# Building a Minibinder Against a Bacillales N-Acetyltransferase

The target is a RimJ/RimL family protein N-acetyltransferase from Bacillales.

Target sequence: MSTTSKLTGKHIYLRPLELKDAALMAHSINNDEEGRRLTGTHKVFTETDIERAIEAFSQDPSRVDFGIVRREDDRLIGDIVLNEISAINRDAGMRVALFDKFTGKGHGTEAIQLMLEYGFGILNLHRVDLEVYSINPRAIHVYEKIGFKKEGVKRQNWYYNHEYYDTVLMSILEDEYRERYVEQ

Starting binder, the first parent: MNQTNYRDSLLSDLLLFSFSEELLEEIAETGETDPDGAAERFADAHEFDPYQAHKFKFRFRVQYALAQ

This is the structural model for those sequences.
Amino acid sequence: MSTTSKLTGKHIYLRPLELKDAALMAHSINNDEEGRRLTGTHKVFTETDIERAIEAFSQDPSRVDFGIVRREDDRLIGDIVLNEISAINRDAGMRVALFDKFTGKGHGTEAIQLMLEYGFGILNLHRVDLEVYSINPRAIHVYEKIGFKKEGVKRQNWYYNHEYYDTVLMSILEDEYRERYVEQ
Amino acid sequence: MNQTNYRDSLLSDLLLFSFSEELLEEIAETGETDPDGAAERFADAHEFDPYQAHKFKFRFRVQYALAQ
């Protein structure tokens, strides 16, 4: 098995998810009370369940799943994913999540920048897109600083805490990425 | 609500993976010959919203193809 593809940043690095990550991942998702409530989830995921998923995801050519690892102590602090990768359209969706106690230190921004480097440079993508709820203006601001542009809105498609919120659609194209980060 | 989109999250991915495994087992046990139709009926039976149903059918199609 290839053990390559470690993407190193200043404070974090990205690596493929490994079976050893399953214990922490299981703990994180089984204790995510709000996420379980919003999805109606009653299943308790075992480490074996997570290990099978990690292996299946690694064999799926339509996705790339990286763990976000903090360099100072080699601790897994979150994950970042490209999904629904289309070879014909040369595009993919992206999501990023850090465990709560690791947010607010620029690690998410760094992880996104490394993933864009991978997506545009290694996977030869033309476009990367994402969705973010309008209730989360901080995330929208981070994406804009990275170079994502708003391209649309799914109006009032999420009901939360007695209010309706939008889903903001954002994307970055390969020429925009190169102009910003490569062709200085 | 930090950066979490529960419709597109690790939890959601794991749930859809688990459901896809369940459907693959049902197909193997019953000899079902229309996997796309089975996925549609499964999504309906579980009352997936349109977003979940799309993600489930995509996930299942990949897993079904890999199992062949």

Every structure, contact and outcome described here comes from computer prediction, not from an experiment.

## The opening loop and the first helix

What happens when a polar residue near the start of the binder becomes greasy? The mutation is Gln3 to Leu, in the loop before helix 1. In the parent, Gln3 makes only light contact with the target's Val96 and Asn136. The variant comes out level with the parent in the prediction, so Gln3 stays. Leu3 does pack against the target's Val96 and Ala139, which suits its nonpolar side chain, but that modest gain in contact doesn't move the ranking.

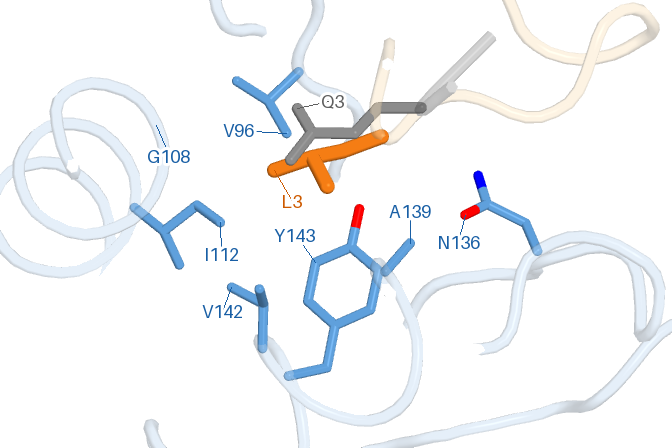
Binder Gln3 to Leu, with the old side chain in gray, the new one in orange and target residues including Val96, Asn136 and Ala139 in blue. Each close-up shows one of several predicted models, with close polar atoms joined by dashes; the text goes by what most predictions agree on, which may be fewer bonds.

Does a charge pair further along helix 1 matter? Glu21 forms a salt bridge with the target's Arg52, and this round changes Glu21 to Asn, removing the charge. The prediction can't separate the two designs, and the parent keeps Glu21. Asn21 only grazes Arg52, while the binder's Met1, far along the chain, picks up contact with the target's Ala139. The likeliest reading is that this single salt bridge adds little to the predicted binding.

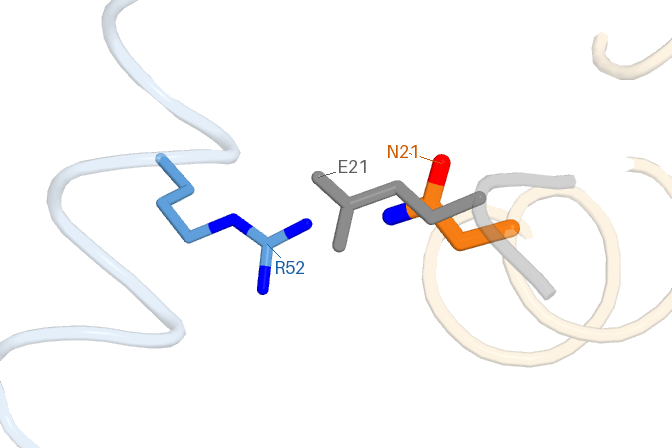
Binder Glu21 to Asn, beside the target's Arg52.

Can the middle of helix 1 take a charge? Two mutations arrive together: Leu14 to Arg and Leu15 to Val. Leu14 sits against the target's Ile29, Phe45 and Ile50, and Leu15 against Thr41 and Phe45. The pair comes out far behind in the prediction, and the parent is unchanged. The model no longer settles on a way to place the binder, so there are no new contacts to read. A charged arginine facing Ile29, Phe45 and Ile50 is the more obvious suspect, since valine is still nonpolar, but the round doesn't separate the two.

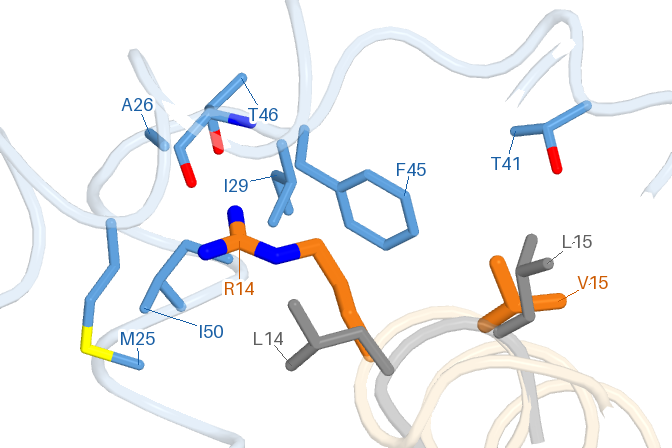
Binder Leu14 to Arg and Leu15 to Val, laid onto the earlier design's pose, near the target's Ile29, Thr41, Phe45 and Ile50.

## Where the loop runs into helix 1

Would more nonpolar surface help on both sides of this junction? Asn5 to Ile replaces a loop residue that hydrogen-bonds to the target's Tyr133 and also packs on it. Leu10 to Met changes a helix 1 residue resting on the target's Met25 and Ile29. Together they come out about even with the parent, which keeps Asn5 and Leu10. Ile5 now leans on Tyr133 and Trp158, and Met10 reaches Asp79 and Phe99 as well as its old neighbors. The whole binder shifts, though: Arg7 gains a hydrogen bond and packing with Tyr133, while Tyr6 loses Gly35. With so much moving at once, the contacts don't say why the result is a draw.

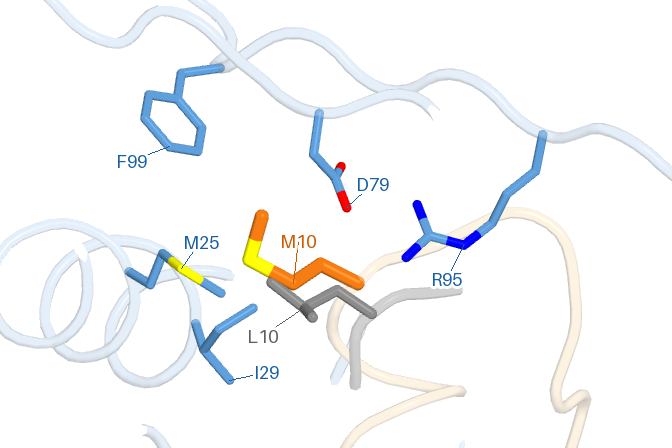
Binder Leu10 to Met, near the target's Met25, Ile29, Asp79 and Phe99.

How much do two neighboring loop residues depend on their polar groups? The mutations are Tyr6 to His and Asp8 to Leu. Tyr6 lies against the target's Glu34, Gly35 and Leu38; Asp8 hydrogen-bonds to the target's Asn83 and packs on Arg95. Once more the prediction shows no real difference, and neither mutation is kept. His6 holds on to Leu38 alone, while Leu8 packs on Arg95 and Glu131 without the hydrogen bond to Asn83. Contacts are lost and gained in both places, which may be why the sum hardly changes.

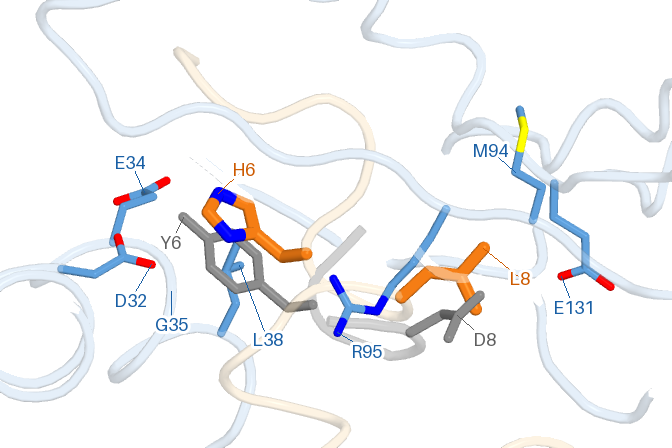
Binder Tyr6 to His and Asp8 to Leu, near the target's Glu34, Gly35, Leu38, Arg95 and Glu131.

What if position 6 gives up its large ring for a compact one? Tyr6 to Pro is tried alone, replacing the same contacts with Glu34, Gly35 and Leu38. This variant comes out ahead in the prediction and becomes the new parent, carrying Pro6. Proline keeps the contact with the target's Leu38 and adds Tyr133, and the binder's Leu11 now reaches Ile29. Although Pro6 gives up Glu34 and Gly35, its small nonpolar ring probably suits Leu38 and Tyr133 well.

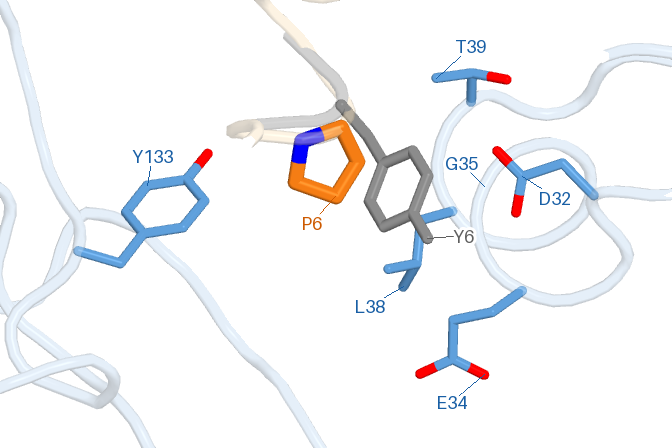
Binder Tyr6 to Pro, near the target's Leu38 and Tyr133, with Glu34 and Gly35 alongside.

## Helix 1, helix 3 and the chain's first residues

Does position 14 accept a polar ring? Leu14 to His comes with Arg7 to Met and Lys55 to Leu. In the parent, Leu14 packs on the target's Ile29, Phe45 and Ile50, Arg7 sits lightly near Tyr133, Asn157 and Trp158, and helix 3's Lys55 forms a salt bridge with Glu84. The triple variant falls far behind in the prediction, leaving the parent as it was. No dependable placement emerges, so the new side chains have no contacts to report. Histidine's polarity among nonpolar neighbors may contribute, as may the lost lysine charge, but the blame can't be divided.

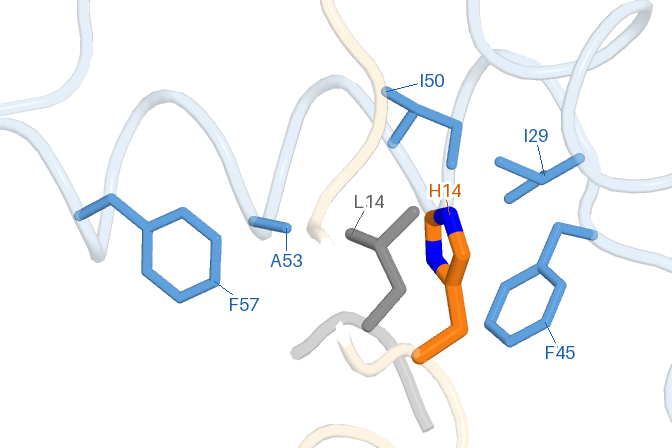
Binder Leu14 to His, laid onto the earlier design's pose, near the target's Ile29, Phe45 and Ile50.

Can the two ends of the binder be improved together? Asn2 to Asp changes a loop residue that has only light contact with the target's Leu98 and Thr103. His54 to Arg changes a helix 3 residue that hydrogen-bonds to the target's Glu84. The pair comes out ahead in the prediction, so Asp2 and Arg54 join Pro6 in the parent. Arg54 now forms a salt bridge with Glu84, and residue 2 pairs backbone to backbone with Leu98, a bond that doesn't involve the new side chain. Asp8 also gains a salt bridge with Arg95, while Asn5 loses its hydrogen bond to Tyr133 and Arg59 its packing on Phe57. Arginine's positive charge opposite Glu84 is a sensible part of the explanation, but the two mutations aren't tested apart.

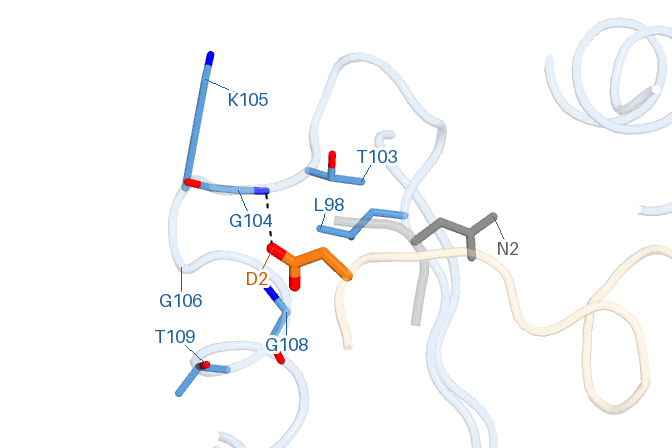
Binder Asn2 to Asp, near the target's Leu98 and Thr103.

Is an aromatic ring needed at position 58? Phe58, on helix 3, packs against the target's Ser62 and Glu84, and the mutation is Phe58 to His. It comes out level in the prediction, so Phe58 remains. His58 trades that packing for a hydrogen bond to Ser62. Elsewhere, Asn5 bonds to Glu131 and Arg59 regains Phe57 and a salt bridge with Asp60, but Asp8 loses its salt bridge with Arg95 and Leu11 its contact with Ile29. These gains and losses plausibly offset each other.

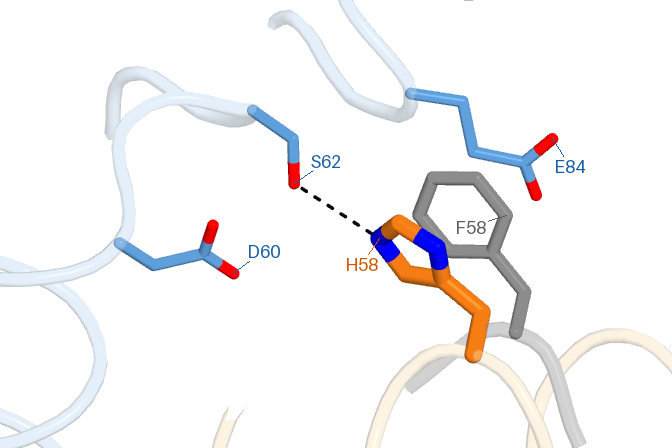
Binder Phe58 to His, near the target's Ser62 and Glu84.

## Back along the loop and into helix 1

If an acid works at position 8, does a longer one work as well? Asp8 packs on the target's Arg95 and forms a salt bridge with it; Asp8 to Glu keeps the charge and adds length. The prediction puts the two side by side, and Asp8 stays. Glu8 still packs on Arg95, but the salt bridge is gone and the acid now sits near the target's Glu131, a like charge. Arg7 also leaves Trp158. That looks less favorable on paper, yet the ranking barely registers it, and the contacts don't explain why.

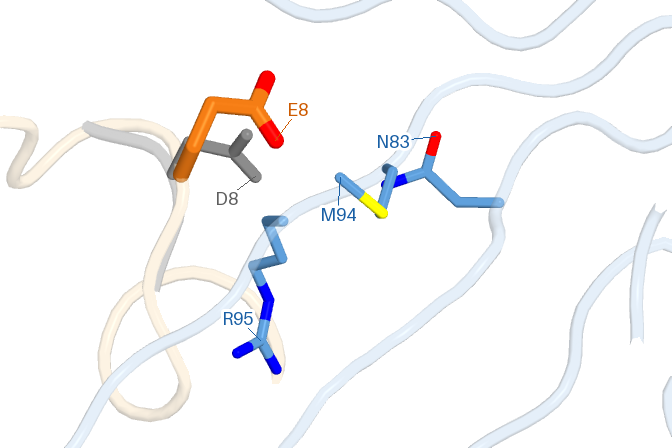
Binder Asp8 to Glu, near the target's Arg95 and Asn83.

How much of the binder's bulk can be removed at once? Three mutations come together: Arg7 to Ala, Leu11 to Glu and Phe17 to Ala. Arg7 packs on the target's Trp158. Leu11 touches Ile29, Gly35, Arg36, Thr41 and Phe45, and Phe17 fills a space between Arg52, Ala53, Ala56 and Phe57. The variant comes out far behind in the prediction, and the parent stands. The model finds no stable arrangement for it. Losing a large aromatic ring while placing a charge near Ile29 and Phe45 could well explain this, though no single change can be singled out.

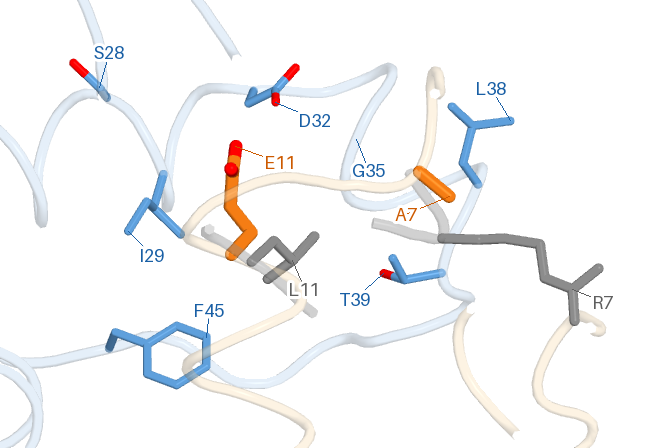
Binder Leu11 to Glu and Arg7 to Ala, near the target's Ile29, Gly35 and Phe45.

Would a much larger side chain do more at position 3? Gln3 to Trp replaces a residue that lightly touches the target's Val96, Thr103 and Asn136. The result is a tie in the prediction, and Gln3 is retained. Despite its size, Trp3 only brushes Asn136 and Ala139. Asn5 regains its hydrogen bond to Tyr133, but Arg7 loses Trp158 and Asp8 loses its salt bridge with Arg95. Size alone, it seems, doesn't secure a hold here.

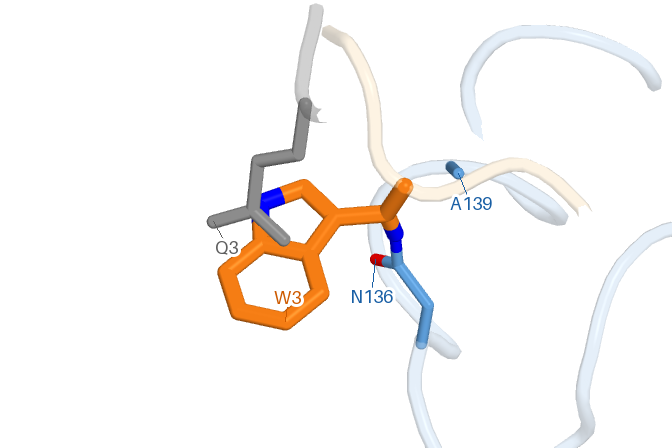
Binder Gln3 to Trp, near the target's Asn136 and Ala139.

What does the interface make of extra polarity at three separate points? The mutations are Met1 to Asp, Leu14 to Ser and Tyr51 to Lys. Met1 packs on the target's Gly108, Ala139 and Tyr143; Leu14 keeps its place against Ile29, Phe45 and Ile50; Tyr51, on helix 3, is only lightly near Glu131. The combination drops far behind in the prediction and is not carried forward. Its pose is too uncertain to describe contacts. Two nonpolar side chains are lost from packed positions, a likely cost, but their shares can't be told apart.

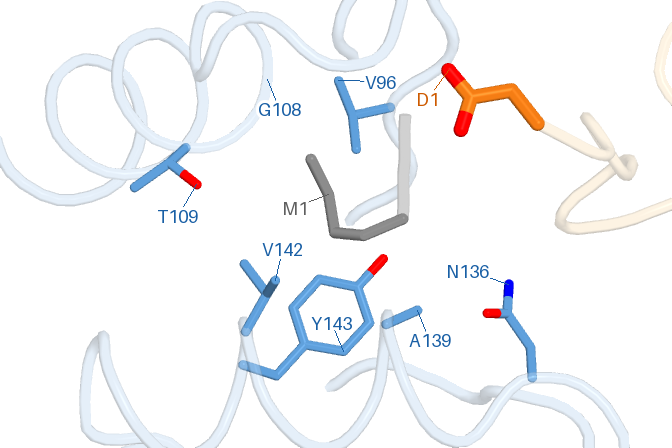
Binder Met1 to Asp, laid onto the earlier design's pose, near the target's Gly108, Ala139 and Tyr143.

## The two helices against the target

Is a small nonpolar residue enough at position 17? Phe17 to Val is paired with Arg54 to Pro. Phe17 packs on the target's Arg52, Ala53, Ala56 and Phe57, and Arg54 holds its salt bridge with Glu84. The double variant comes out far behind in the prediction, and both original residues stay. Val17 reaches only Phe57, and Pro54 has no lasting contact with the target. New contacts from Thr4 to Arg95 and from Asn5 to Glu131 don't make up for it. Valine is probably too small to fill phenylalanine's space, and proline cannot replace arginine's charge; either loss, or both, could be responsible.

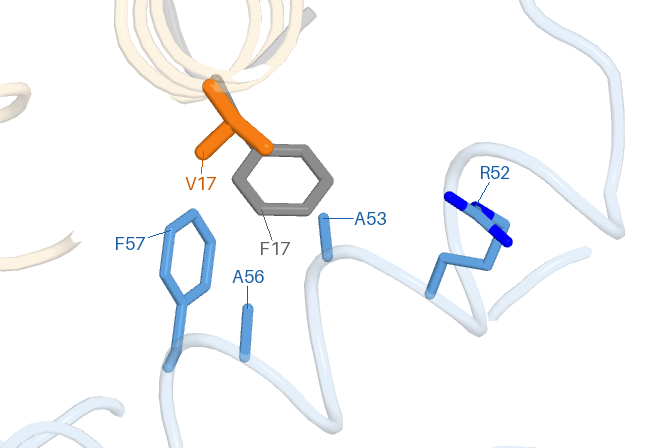
Binder Phe17 to Val, near the target's Arg52, Ala53, Ala56 and Phe57.

Could position 11 use a ring with a polar tip? Leu11 to Tyr is tested alone, where leucine packs on the target's Ile29, Gly35, Arg36, Thr41 and Phe45. It comes out behind in the prediction, so Leu11 remains. Tyr11 gains a hydrogen bond to Asp32 and touches Ile29, Gly35 and Thr39, but it loses Arg36, Thr41 and Phe45. Thr4 also picks up Arg95. The bulkier side chain seems to fit less well, and one new hydrogen bond doesn't compensate.

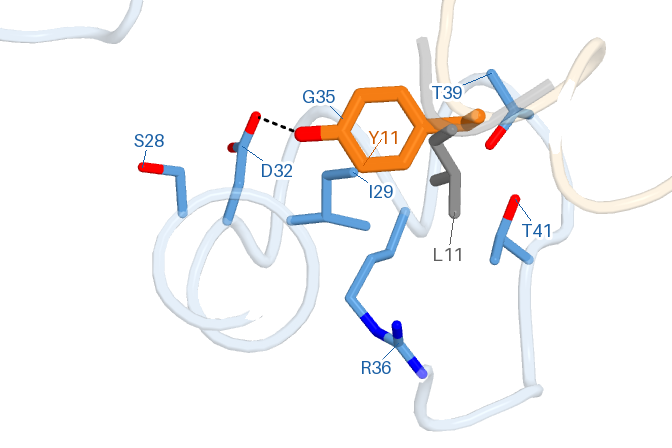
Binder Leu11 to Tyr, near the target's Ile29, Asp32, Gly35, Arg36 and Thr41.

What does the charge at position 13 contribute? Asp13 to Asn comes with two helix 3 mutations, Tyr51 to Glu and Gln63 to Arg. Asp13 packs on the target's Phe57 and forms salt bridges with Arg63 and Arg95, despite lying close to the like-charged Asp65. Tyr51 is lightly near Glu131, and Gln63 lightly near Ala56 and Asp60. The trio comes out far behind in the prediction, leaving the parent intact. Asn13 keeps only faint contact with Phe57 and Arg63, Glu51 faces the like charge of Glu131, and Arg63 of the binder merely skims Ala56. Leu15 gains Phe45, while Arg7 loses Trp158. Losing the negative charge between two arginines is a strong candidate, but Glu51 may share the cost.

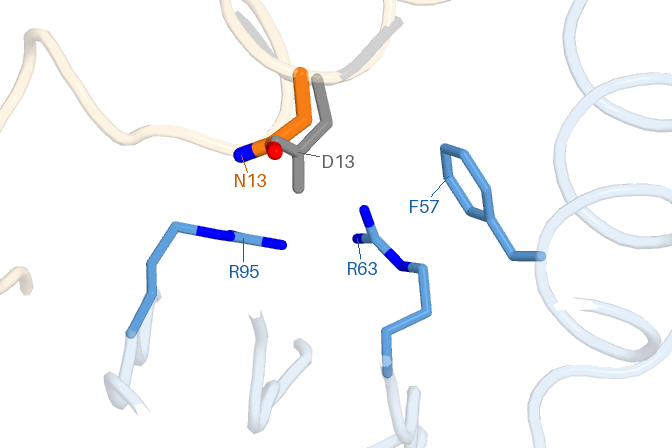
Binder Asp13 to Asn, near the target's Phe57, Arg63 and Arg95.

## From the loop to the far helix

Does Leu3 behave differently in this parent and in new company? Gln3 to Leu returns with Pro35 to Ala and Arg59 to Met. Gln3 has only light contacts with the target's Val96, Thr103 and Asn136, Pro35 on helix 2 has no steady contact, and Arg59 on helix 3 lies close to the like-charged Arg63 of the target. The trio comes out ahead in the prediction, and all three mutations enter the parent. Leu3 now packs on Val96, Gly108, Ala139, Val142 and Tyr143, and Met59 on Phe57; Ala35 still touches nothing steadily. Asp2 gains a backbone hydrogen bond to Asn136, Thr4 reaches Ala97 and Leu66 reaches Gln59, although Arg7 loses Trp158 and Asp8 its salt bridge with Arg95. Added nonpolar packing and relief from a like charge fit the result, but how much each mutation contributes is unknown.

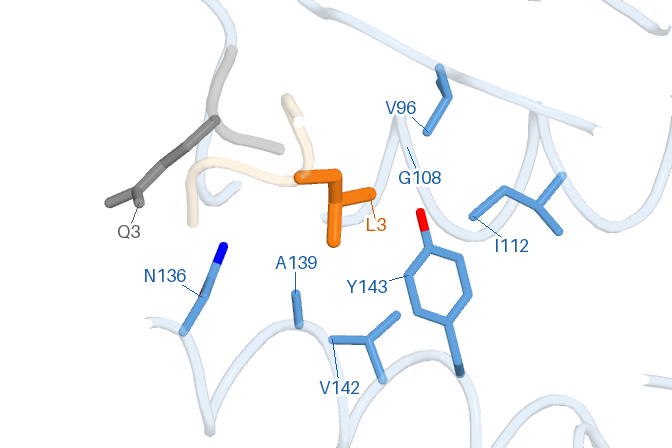
Binder Gln3 to Leu, near the target's Val96, Gly108, Ala139, Val142 and Tyr143.

This last parent is the best design overall. It differs from the start by Asp2, Leu3, Pro6, Ala35, Arg54 and Met59, comes out far ahead of it in the prediction, and has a confidently modelled interface.

Final binder: MDLTNPRDSLLSDLLLFSFSEELLEEIAETGETDADGAAERFADAHEFDPYQARKFKFMFRVQYALAQ

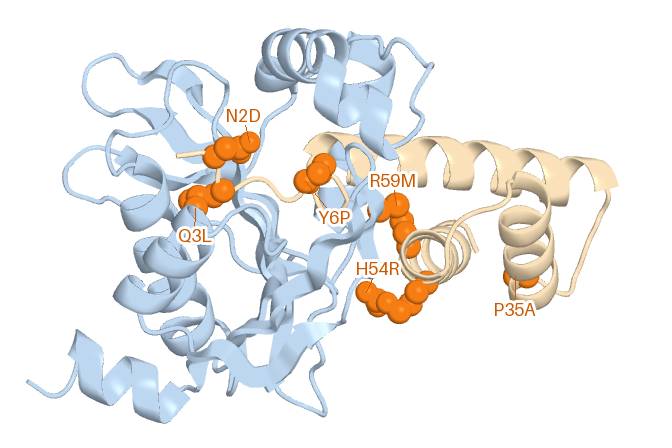
The whole final complex, with the target in pale blue, the binder in pale orange and the side chains that differ from the start as orange spheres.

## What this target wants from a binder

The predictions favor a nonpolar face on helix 1. Leucine at 11 and 14 and phenylalanine at 17 sit against the target's Ile29, Phe45, Ile50, Ala53, Ala56 and Phe57. Tyrosine at 11 is unfavorable by itself. Every polar or charged replacement at 14, and every smaller one at 17, appears in a variant that falls far behind, though always alongside other mutations.

Charge seems to belong at the edges. An acid at 13 can pair with the target's Arg63 and Arg95, and arginine at 54 and lysine at 55 with Glu84. These are sensible choices to keep, although none is tested alone. Not every charge matters equally: losing the acid at 21 costs nothing visible.

In the opening loop, proline at 6 has the clearest support, as it comes out ahead alone. Leucine at 3 makes good nonpolar contacts, but it is neutral by itself in the first parent and helps only in company. Position 8 tolerates a longer acid, and leucine in a paired test. On helix 3, position 58 accepts phenylalanine or histidine, while methionine at 59 is promising but not isolated.

What the predictions advise against is polarity or lost bulk in the middle of helix 1, and like charges set facing each other without a compensating partner.